# Side-chain replacements in a nanobody against a START-like domain

The target is a START-like domain-containing protein from Spirosomataceae.

Target sequence: MTKHKFVTEFPFKTSPKVLFNYINSAGGLQQWFANHVSIDSDQNYIFEWDETLHKATHVSRPGKSARFDFLDADEGNSLEFKLILGELDGSTYLRISDTSDNDDDDELQDLWEGLISDLKDIVGG

Starting nanobody (the binder), numbered sequentially along the chain: QVQLVESGGGLVQAGGSLRLSCVVSGSISKHSTMGWYRQAPGKQRELVAAIRSSGKTKYVDSVKGRFTISKDNAKKTVYLQMNSLKPEDTADYFCNLSLAILNLNEVWGQGTQVTVSS

Nothing here has been measured: every structure and every change in binding is a model's prediction.

## Trial 1: proline in place of Gly26

Here's the takeaway for this replacement: predicted binding deteriorates sharply. Binder Gly26, in CDR1, only grazes target Glu51, and with proline the nanobody cannot be placed reliably. The loop may need a backbone shape that glycine allows. The template, meaning the best design so far, remains the starting sequence.

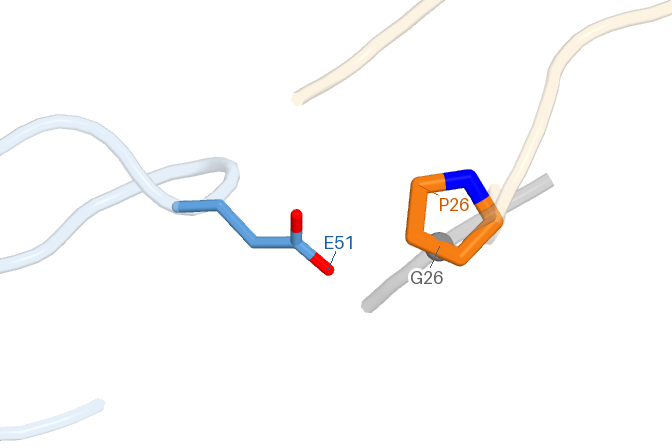
Proline (new, orange) in place of Gly26 (old, gray), with target Glu51 (blue). Here and below, any dashes link polar atoms that lie close in one sampled model; the text follows the consensus of the predictions, so the two can differ.

## Trial 2: serine in place of Gly26, isoleucine in place of Leu99

When these replacements enter the template, predicted binding declines. Ser26 hydrogen-bonds to target Glu51, but binder Ser27 loses its hold on that residue. In CDR3, Ile99 keeps leucine's contact with target Trp49 and loses target Leu111. Either change could be responsible, and neither is kept.

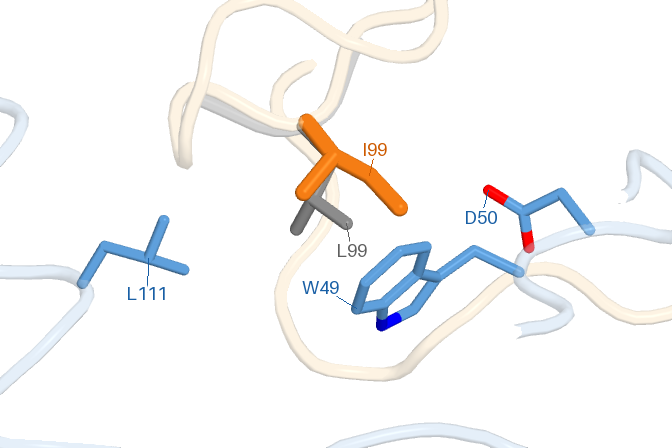
Isoleucine in place of Leu99, with target Trp49, Asp50 and Leu111.

## Trial 3: lysine in place of Ser29

Lysine here seems to hurt predicted binding badly. The backbone of Ser29 hydrogen-bonds to target Asp50, whereas the variant has no dependable modelled position. Despite the nearby negative charge, lysine may be too long to fit. Serine stays.

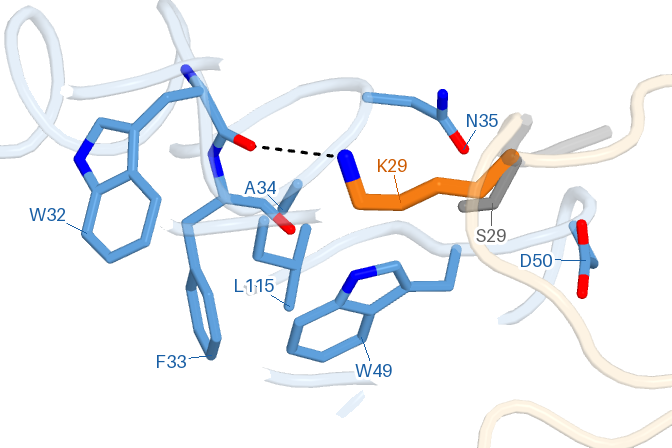
Lysine in place of Ser29, with target residues including Asn35, Trp49 and Asp50.

## Trial 4: asparagine in place of Ser29

Predicted binding with asparagine is improved. Asn29 keeps the backbone bond to target Asp50, adds a hydrogen bond to target Asn35 and rests against target Trp49. A compact, neutral amide plausibly reaches partners that serine cannot. This design becomes the template.

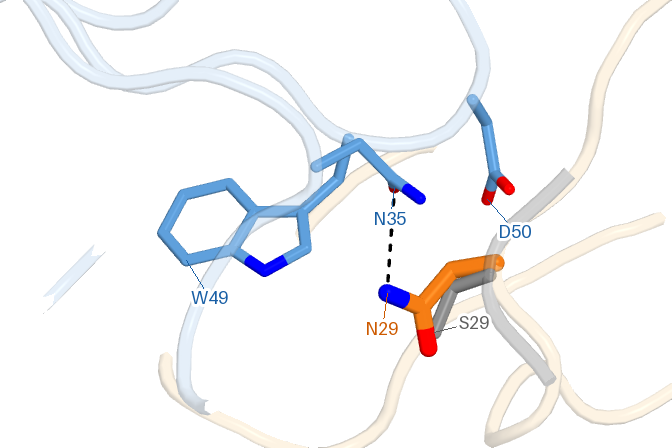
Asparagine in place of Ser29, with target Asn35, Trp49 and Asp50.

## Trial 5: lysine in place of Arg52, asparagine in place of Leu99, glycine in place of Leu104

This variant is predicted to bind less strongly than the template. Arg52, in CDR2, forms salt bridges with target Asp106 and Asp110; lysine, lacking arginine's broad charged group, keeps only the latter. Asn99 merely brushes target Trp49 and Leu111, and Gly104 gives up packing against target Trp49 and His54. Any of these losses could matter, and all three replacements are dropped.

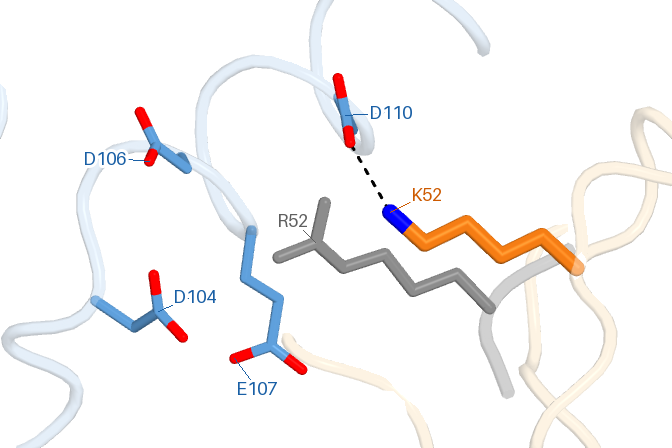
Lysine in place of Arg52, with target Asp106, Glu107 and Asp110.

## Trial 6: phenylalanine in place of Leu97

The takeaway for phenylalanine is that modelled binding deteriorates. It lies against target Asp50 as leucine does, but binder Lys56 loses its salt bridge to target Asp110, and binder Leu99 leaves target Leu111. The larger ring may shift how the nanobody sits. Leucine stays.

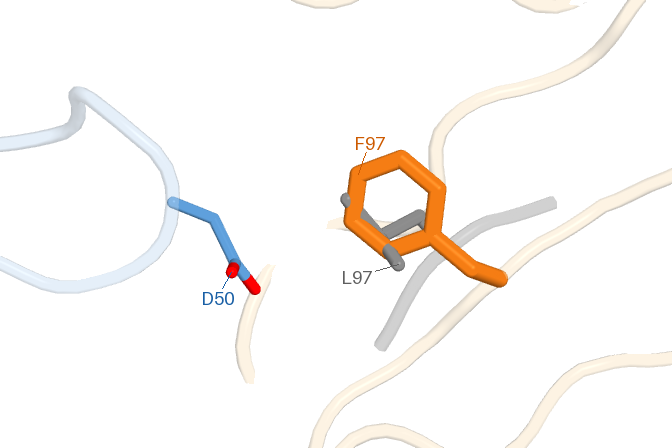
Phenylalanine in place of Leu97, with target Asp50.

## Trial 7: phenylalanine in place of Leu104, serine in place of Asn105

When this pair is introduced, predicted binding holds steady. Phe104 retains target Trp49 and His54 and also reaches Phe70 and Asp74. Ser105 trades contacts with target Trp49 and His54 for a hydrogen bond to Asp50, while binder Leu99 loses target Leu111. Gains and losses may cancel, and the template is unchanged.

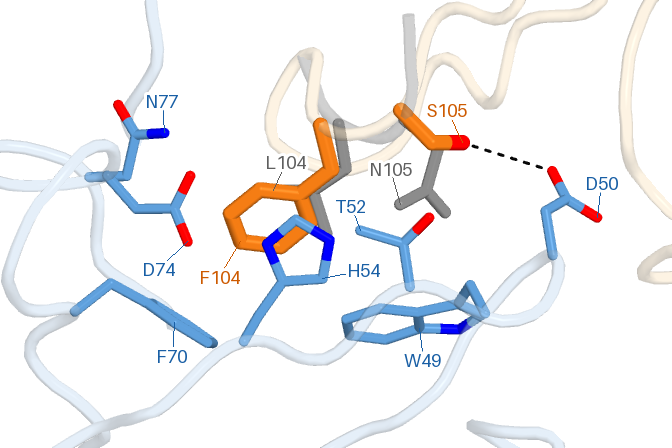
Phenylalanine in place of Leu104 and serine in place of Asn105, with target Trp49, Asp50, His54 and Phe70.

## Trial 8: lysine in place of Ser27, aspartate in place of Lys56, phenylalanine in place of Leu104

Together these seem to hurt predicted binding severely. Lys27 keeps the backbone bond to target Glu51 but not the packing, and Phe104 again makes its wider contacts. Asp56 turns a salt bridge with target Asp110 into a meeting of negative charges, and neighbouring binder Arg52 and Ser54 lose bonds to the same acidic helix. Repulsion is a likely cause, though it is not tested alone. Nothing carries forward.

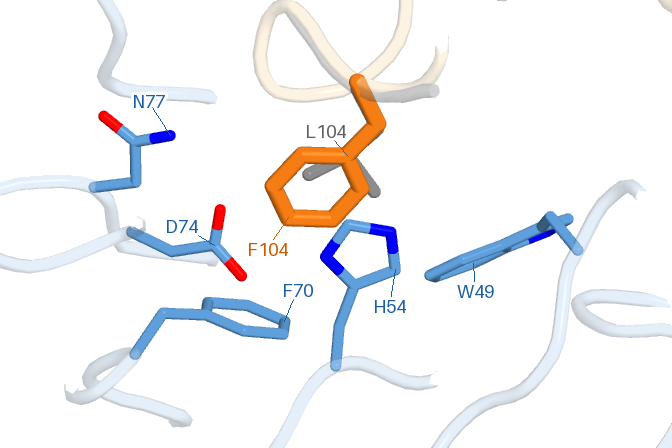
Phenylalanine in place of Leu104, with target Trp49, His54, Phe70 and Asp74.

## Trial 9: serine in place of Gly26, tyrosine in place of Leu97

This variant is expected to bind far less strongly than the template. Tyr97 adds a hydrogen bond to leucine's packing against target Asp50, and Ser26 makes no lasting contact. Binder Asn29 and Thr33 also gain hydrogen bonds, but binder Gln1 and Val2 let go of target Glu51. New bonds apparently need not repay a disturbance elsewhere. Both replacements are dropped.

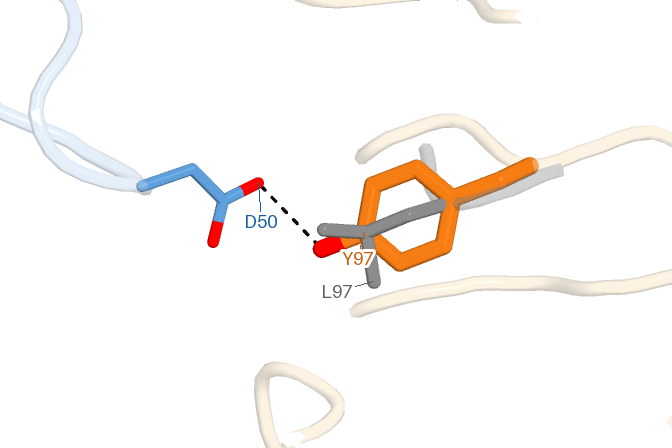
Tyrosine in place of Leu97, with target Asp50.

## Trial 10: glycine in place of both Ser32 and Asn105

Here's the takeaway for the two glycines: computed binding holds steady. Position 32 loses its hydrogen bond to target Asp50, and position 105 its contacts with target Trp49 and His54. These may be dispensable, or extra packing by binder Arg52 may compensate. The template stays as it is.

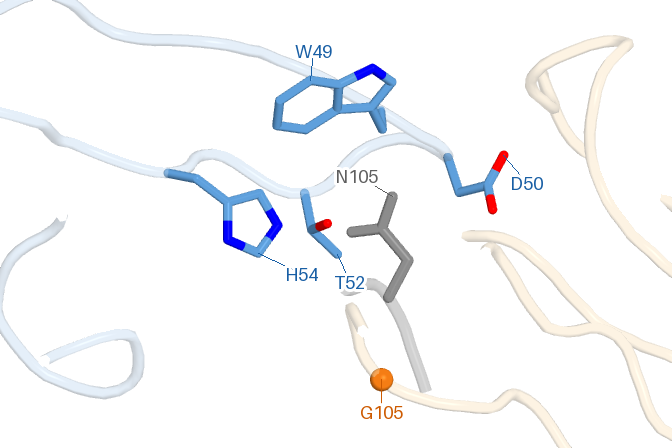
Glycine in place of Asn105, with target Trp49 and His54.

## Trial 11: serine in place of both Gly26 and Asn103, glycine in place of Asn105

When these enter the template, predicted binding declines steeply. Ser103 exchanges packing against target Asn102 for hydrogen bonds to target Ser100, Asp101 and Asn102, while Gly105 loses asparagine's contacts. As in trial 2, Ser26 bonds to target Glu51 and binder Ser27 detaches from it; binder Asn29 also leaves target Trp49. A disturbed CDR1 is one plausible cause. None is kept.

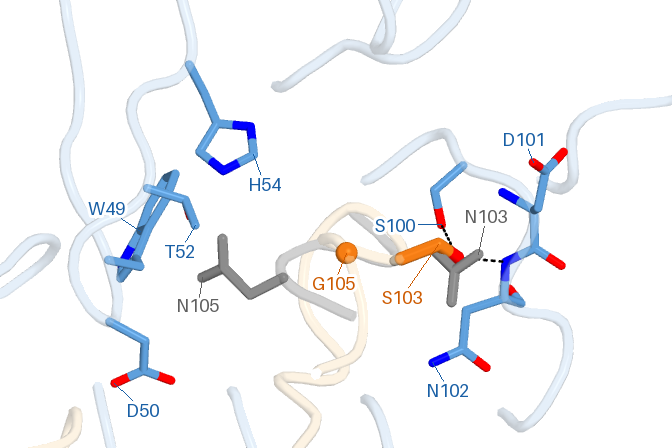
Serine in place of Asn103 and glycine in place of Asn105, with target His54, Ser100, Asp101 and Asn102.

## Trial 12: proline in place of Ile101

Proline here seems to hurt modelled binding. Ile101 sits among target Phe33, Trp49, Leu111, Trp112 and Leu115, and proline no longer reaches Trp49 or Leu115. Its short ring probably underfills this hydrophobic pocket. Isoleucine stays.

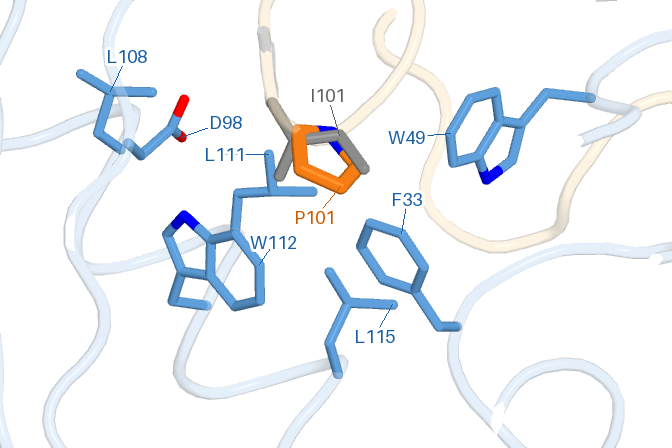
Proline in place of Ile101, with target Phe33, Trp49, Leu111, Trp112 and Leu115.

## Trial 13: serine in place of Lys56, arginine in place of Lys58, tyrosine in place of Leu102

In the model, this variant binds much less strongly than the template. Ser56 forfeits the salt bridge to target Asp110, while Arg58 preserves one to target Asp104. Tyr102 leaves leucine's site on target Phe70, Ser78 and Leu79 for Trp49, His54 and a hydrogen bond to Asp50. Its hydroxyl may suit the original site poorly, but the lost charge could matter as much. All three are dropped.

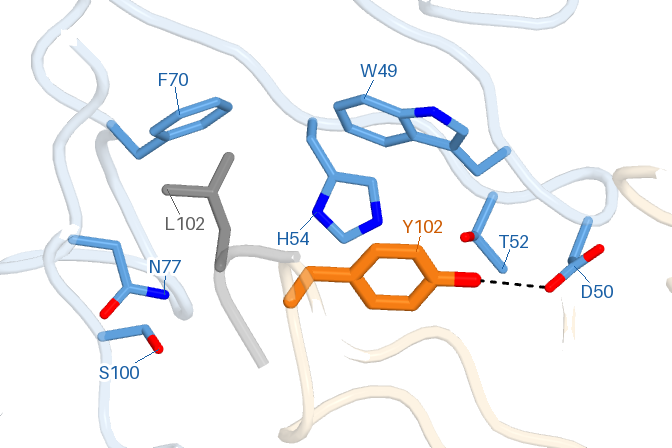
Tyrosine in place of Leu102, with target Trp49, Asp50, His54 and Phe70.

## Trial 14: glutamate in place of Gly26

The takeaway for glutamate is that predicted binding deteriorates. It puts a negative charge beside target Glu51, binder Ser27 loses that residue, and binder Asn29 loses target Trp49. Repulsion may contribute, but designs with uncharged proline or serine here also fare worse, suggesting a preference for glycine itself. Gly26 stays.

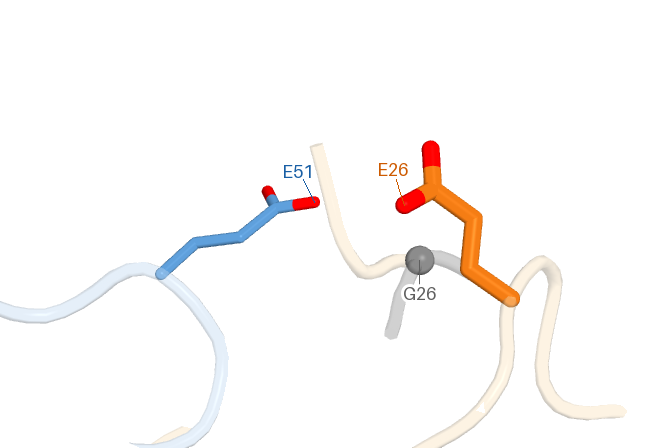
Glutamate in place of Gly26, with target Glu51.

## Trial 15: serine in place of Asn29, glycine in place of Ser53

When this pair is introduced, computed binding holds steady. Ser29 keeps the backbone bond to target Asp50 but gives up Asn35 and Trp49, and position 53 has no stable contact either way. Trial 4 would suggest a decline, and the contacts do not clearly explain its absence, although binder Ile28 now meets target Asp50. The template retains Asn29 and Ser53.

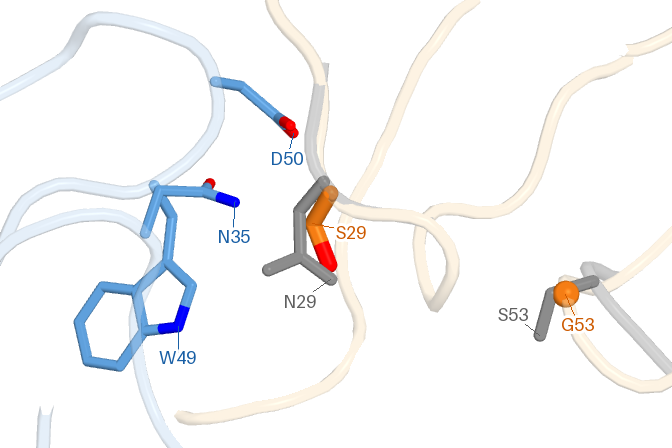
Serine in place of Asn29 and glycine in place of Ser53, with target Asn35, Trp49 and Asp50.

## Trial 16: glutamine in place of Ser27, glycine in place of Ser32, isoleucine in place of Ser54

These three seem to hurt predicted binding. Gln27 meets target Glu51 as serine does, Gly32 loses the bond to target Asp50, and Ile54 offers target Asp110 hydrocarbon instead of a hydrogen bond. Since Gly32 is tolerated in trial 10, suspicion falls on Ile54, without proof. None carries forward.

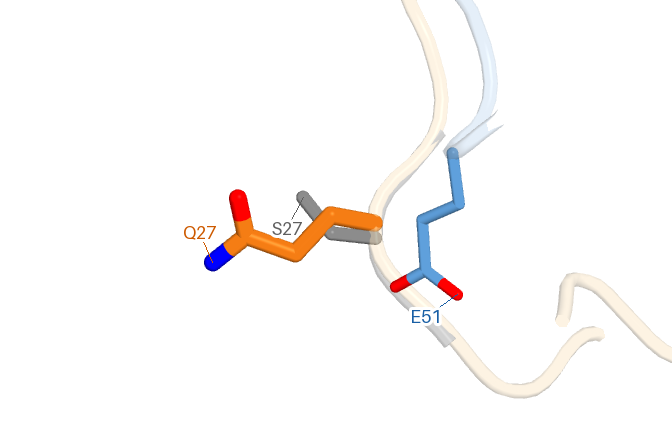
Glutamine in place of Ser27, with target Glu51.

## Trial 17: aspartate in place of Ser32, proline in place of Ala100, phenylalanine in place of Leu102

Predicted binding under these replacements is improved. Pro100 keeps alanine's contacts with target Asn102 and Glu107, adds Leu111 and may stiffen CDR3. Phe102 stays against target Phe70 and Leu79, losing backbone bonds to Asn77 and Asp98 but packing against Asn77 and Ser100. Asp32 swaps a hydrogen bond to target Asp50 for likely repulsion, so the packing may be outweighing a cost. All three enter the template, with their separate effects unknown.

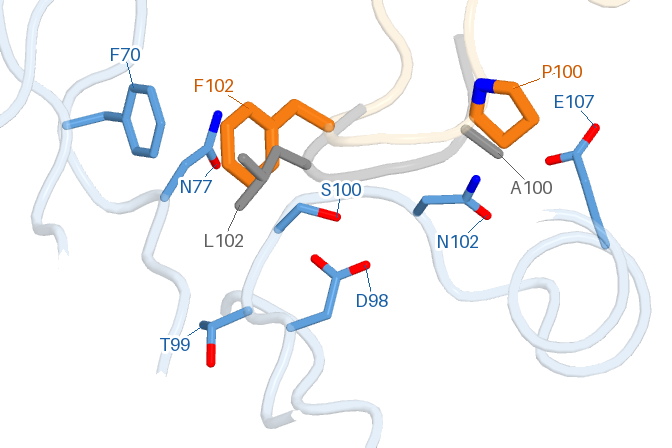
Phenylalanine in place of Leu102 and proline in place of Ala100, with target Phe70, Asn77, Ser100, Asn102 and Glu107.

## Trial 18: tyrosine in place of Ser98, leucine in place of Ile101

It seems from the prediction that this variant binds more strongly than the new template. Where Ser98 has no lasting contact, tyrosine lies against target Glu107 and hydrogen-bonds to it. Leu101 keeps target Leu79 and exchanges Trp112 for Phe33 and Trp49. Tyrosine's reach, leucine's different branching or both could explain the gain, and both are kept.

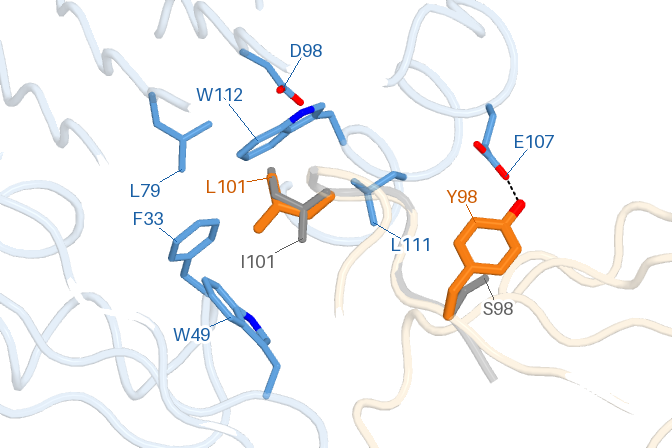
Leucine in place of Ile101 and tyrosine in place of Ser98, with target Phe33, Trp49, Leu79 and Glu107.

## The resulting design

The best design overall comes from trial 18 and carries Asn29, Asp32, Tyr98, Pro100, Leu101 and Phe102. It is predicted to bind far better than the start, with a confidently modelled interface.

Final sequence: QVQLVESGGGLVQAGGSLRLSCVVSGSINKHDTMGWYRQAPGKQRELVAAIRSSGKTKYVDSVKGRFTISKDNAKKTVYLQMNSLKPEDTADYFCNLYLPLFNLNEVWGQGTQVTVSS

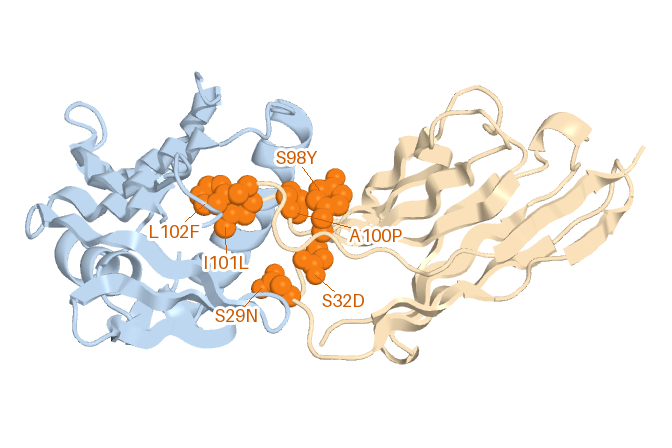
The whole final complex, with the target pale blue, the binder pale orange and side chains that differ from the start as orange spheres.

## What this target wants from a binder

The predictions favor a hydrophobic CDR3 against target Phe33, Trp49, Phe70, Leu79 and Leu111. The best combination has leucines at binder positions 99, 101 and 104, proline at 100 and phenylalanine at 102, with Tyr98 reaching target Glu107. Several of these arrive together, so their individual worth is uncertain.

Along the target's acidic helix, they favor positive charges and hydrogen-bond donors. Binder Arg52, Ser54 and Lys56 cover target Asp106 and Asp110, while binder Lys30 and His31, never varied, meet target Asp118.

Near target Asp50 and Glu51, they favor keeping binder Gly26 and the backbone bonds from positions 27 and 29, with a small, neutral polar residue such as asparagine at 29. Binder positions 32 and 105 appear more forgiving.

The clearest things to avoid in the binder, each predicted to weaken binding alone, are proline or glutamate at 26, lysine at 29, phenylalanine at 97 and proline at 101. Combined trials also caution against removing the positive charge at 56, or placing serine at 26, isoleucine at 54 or tyrosine at 102.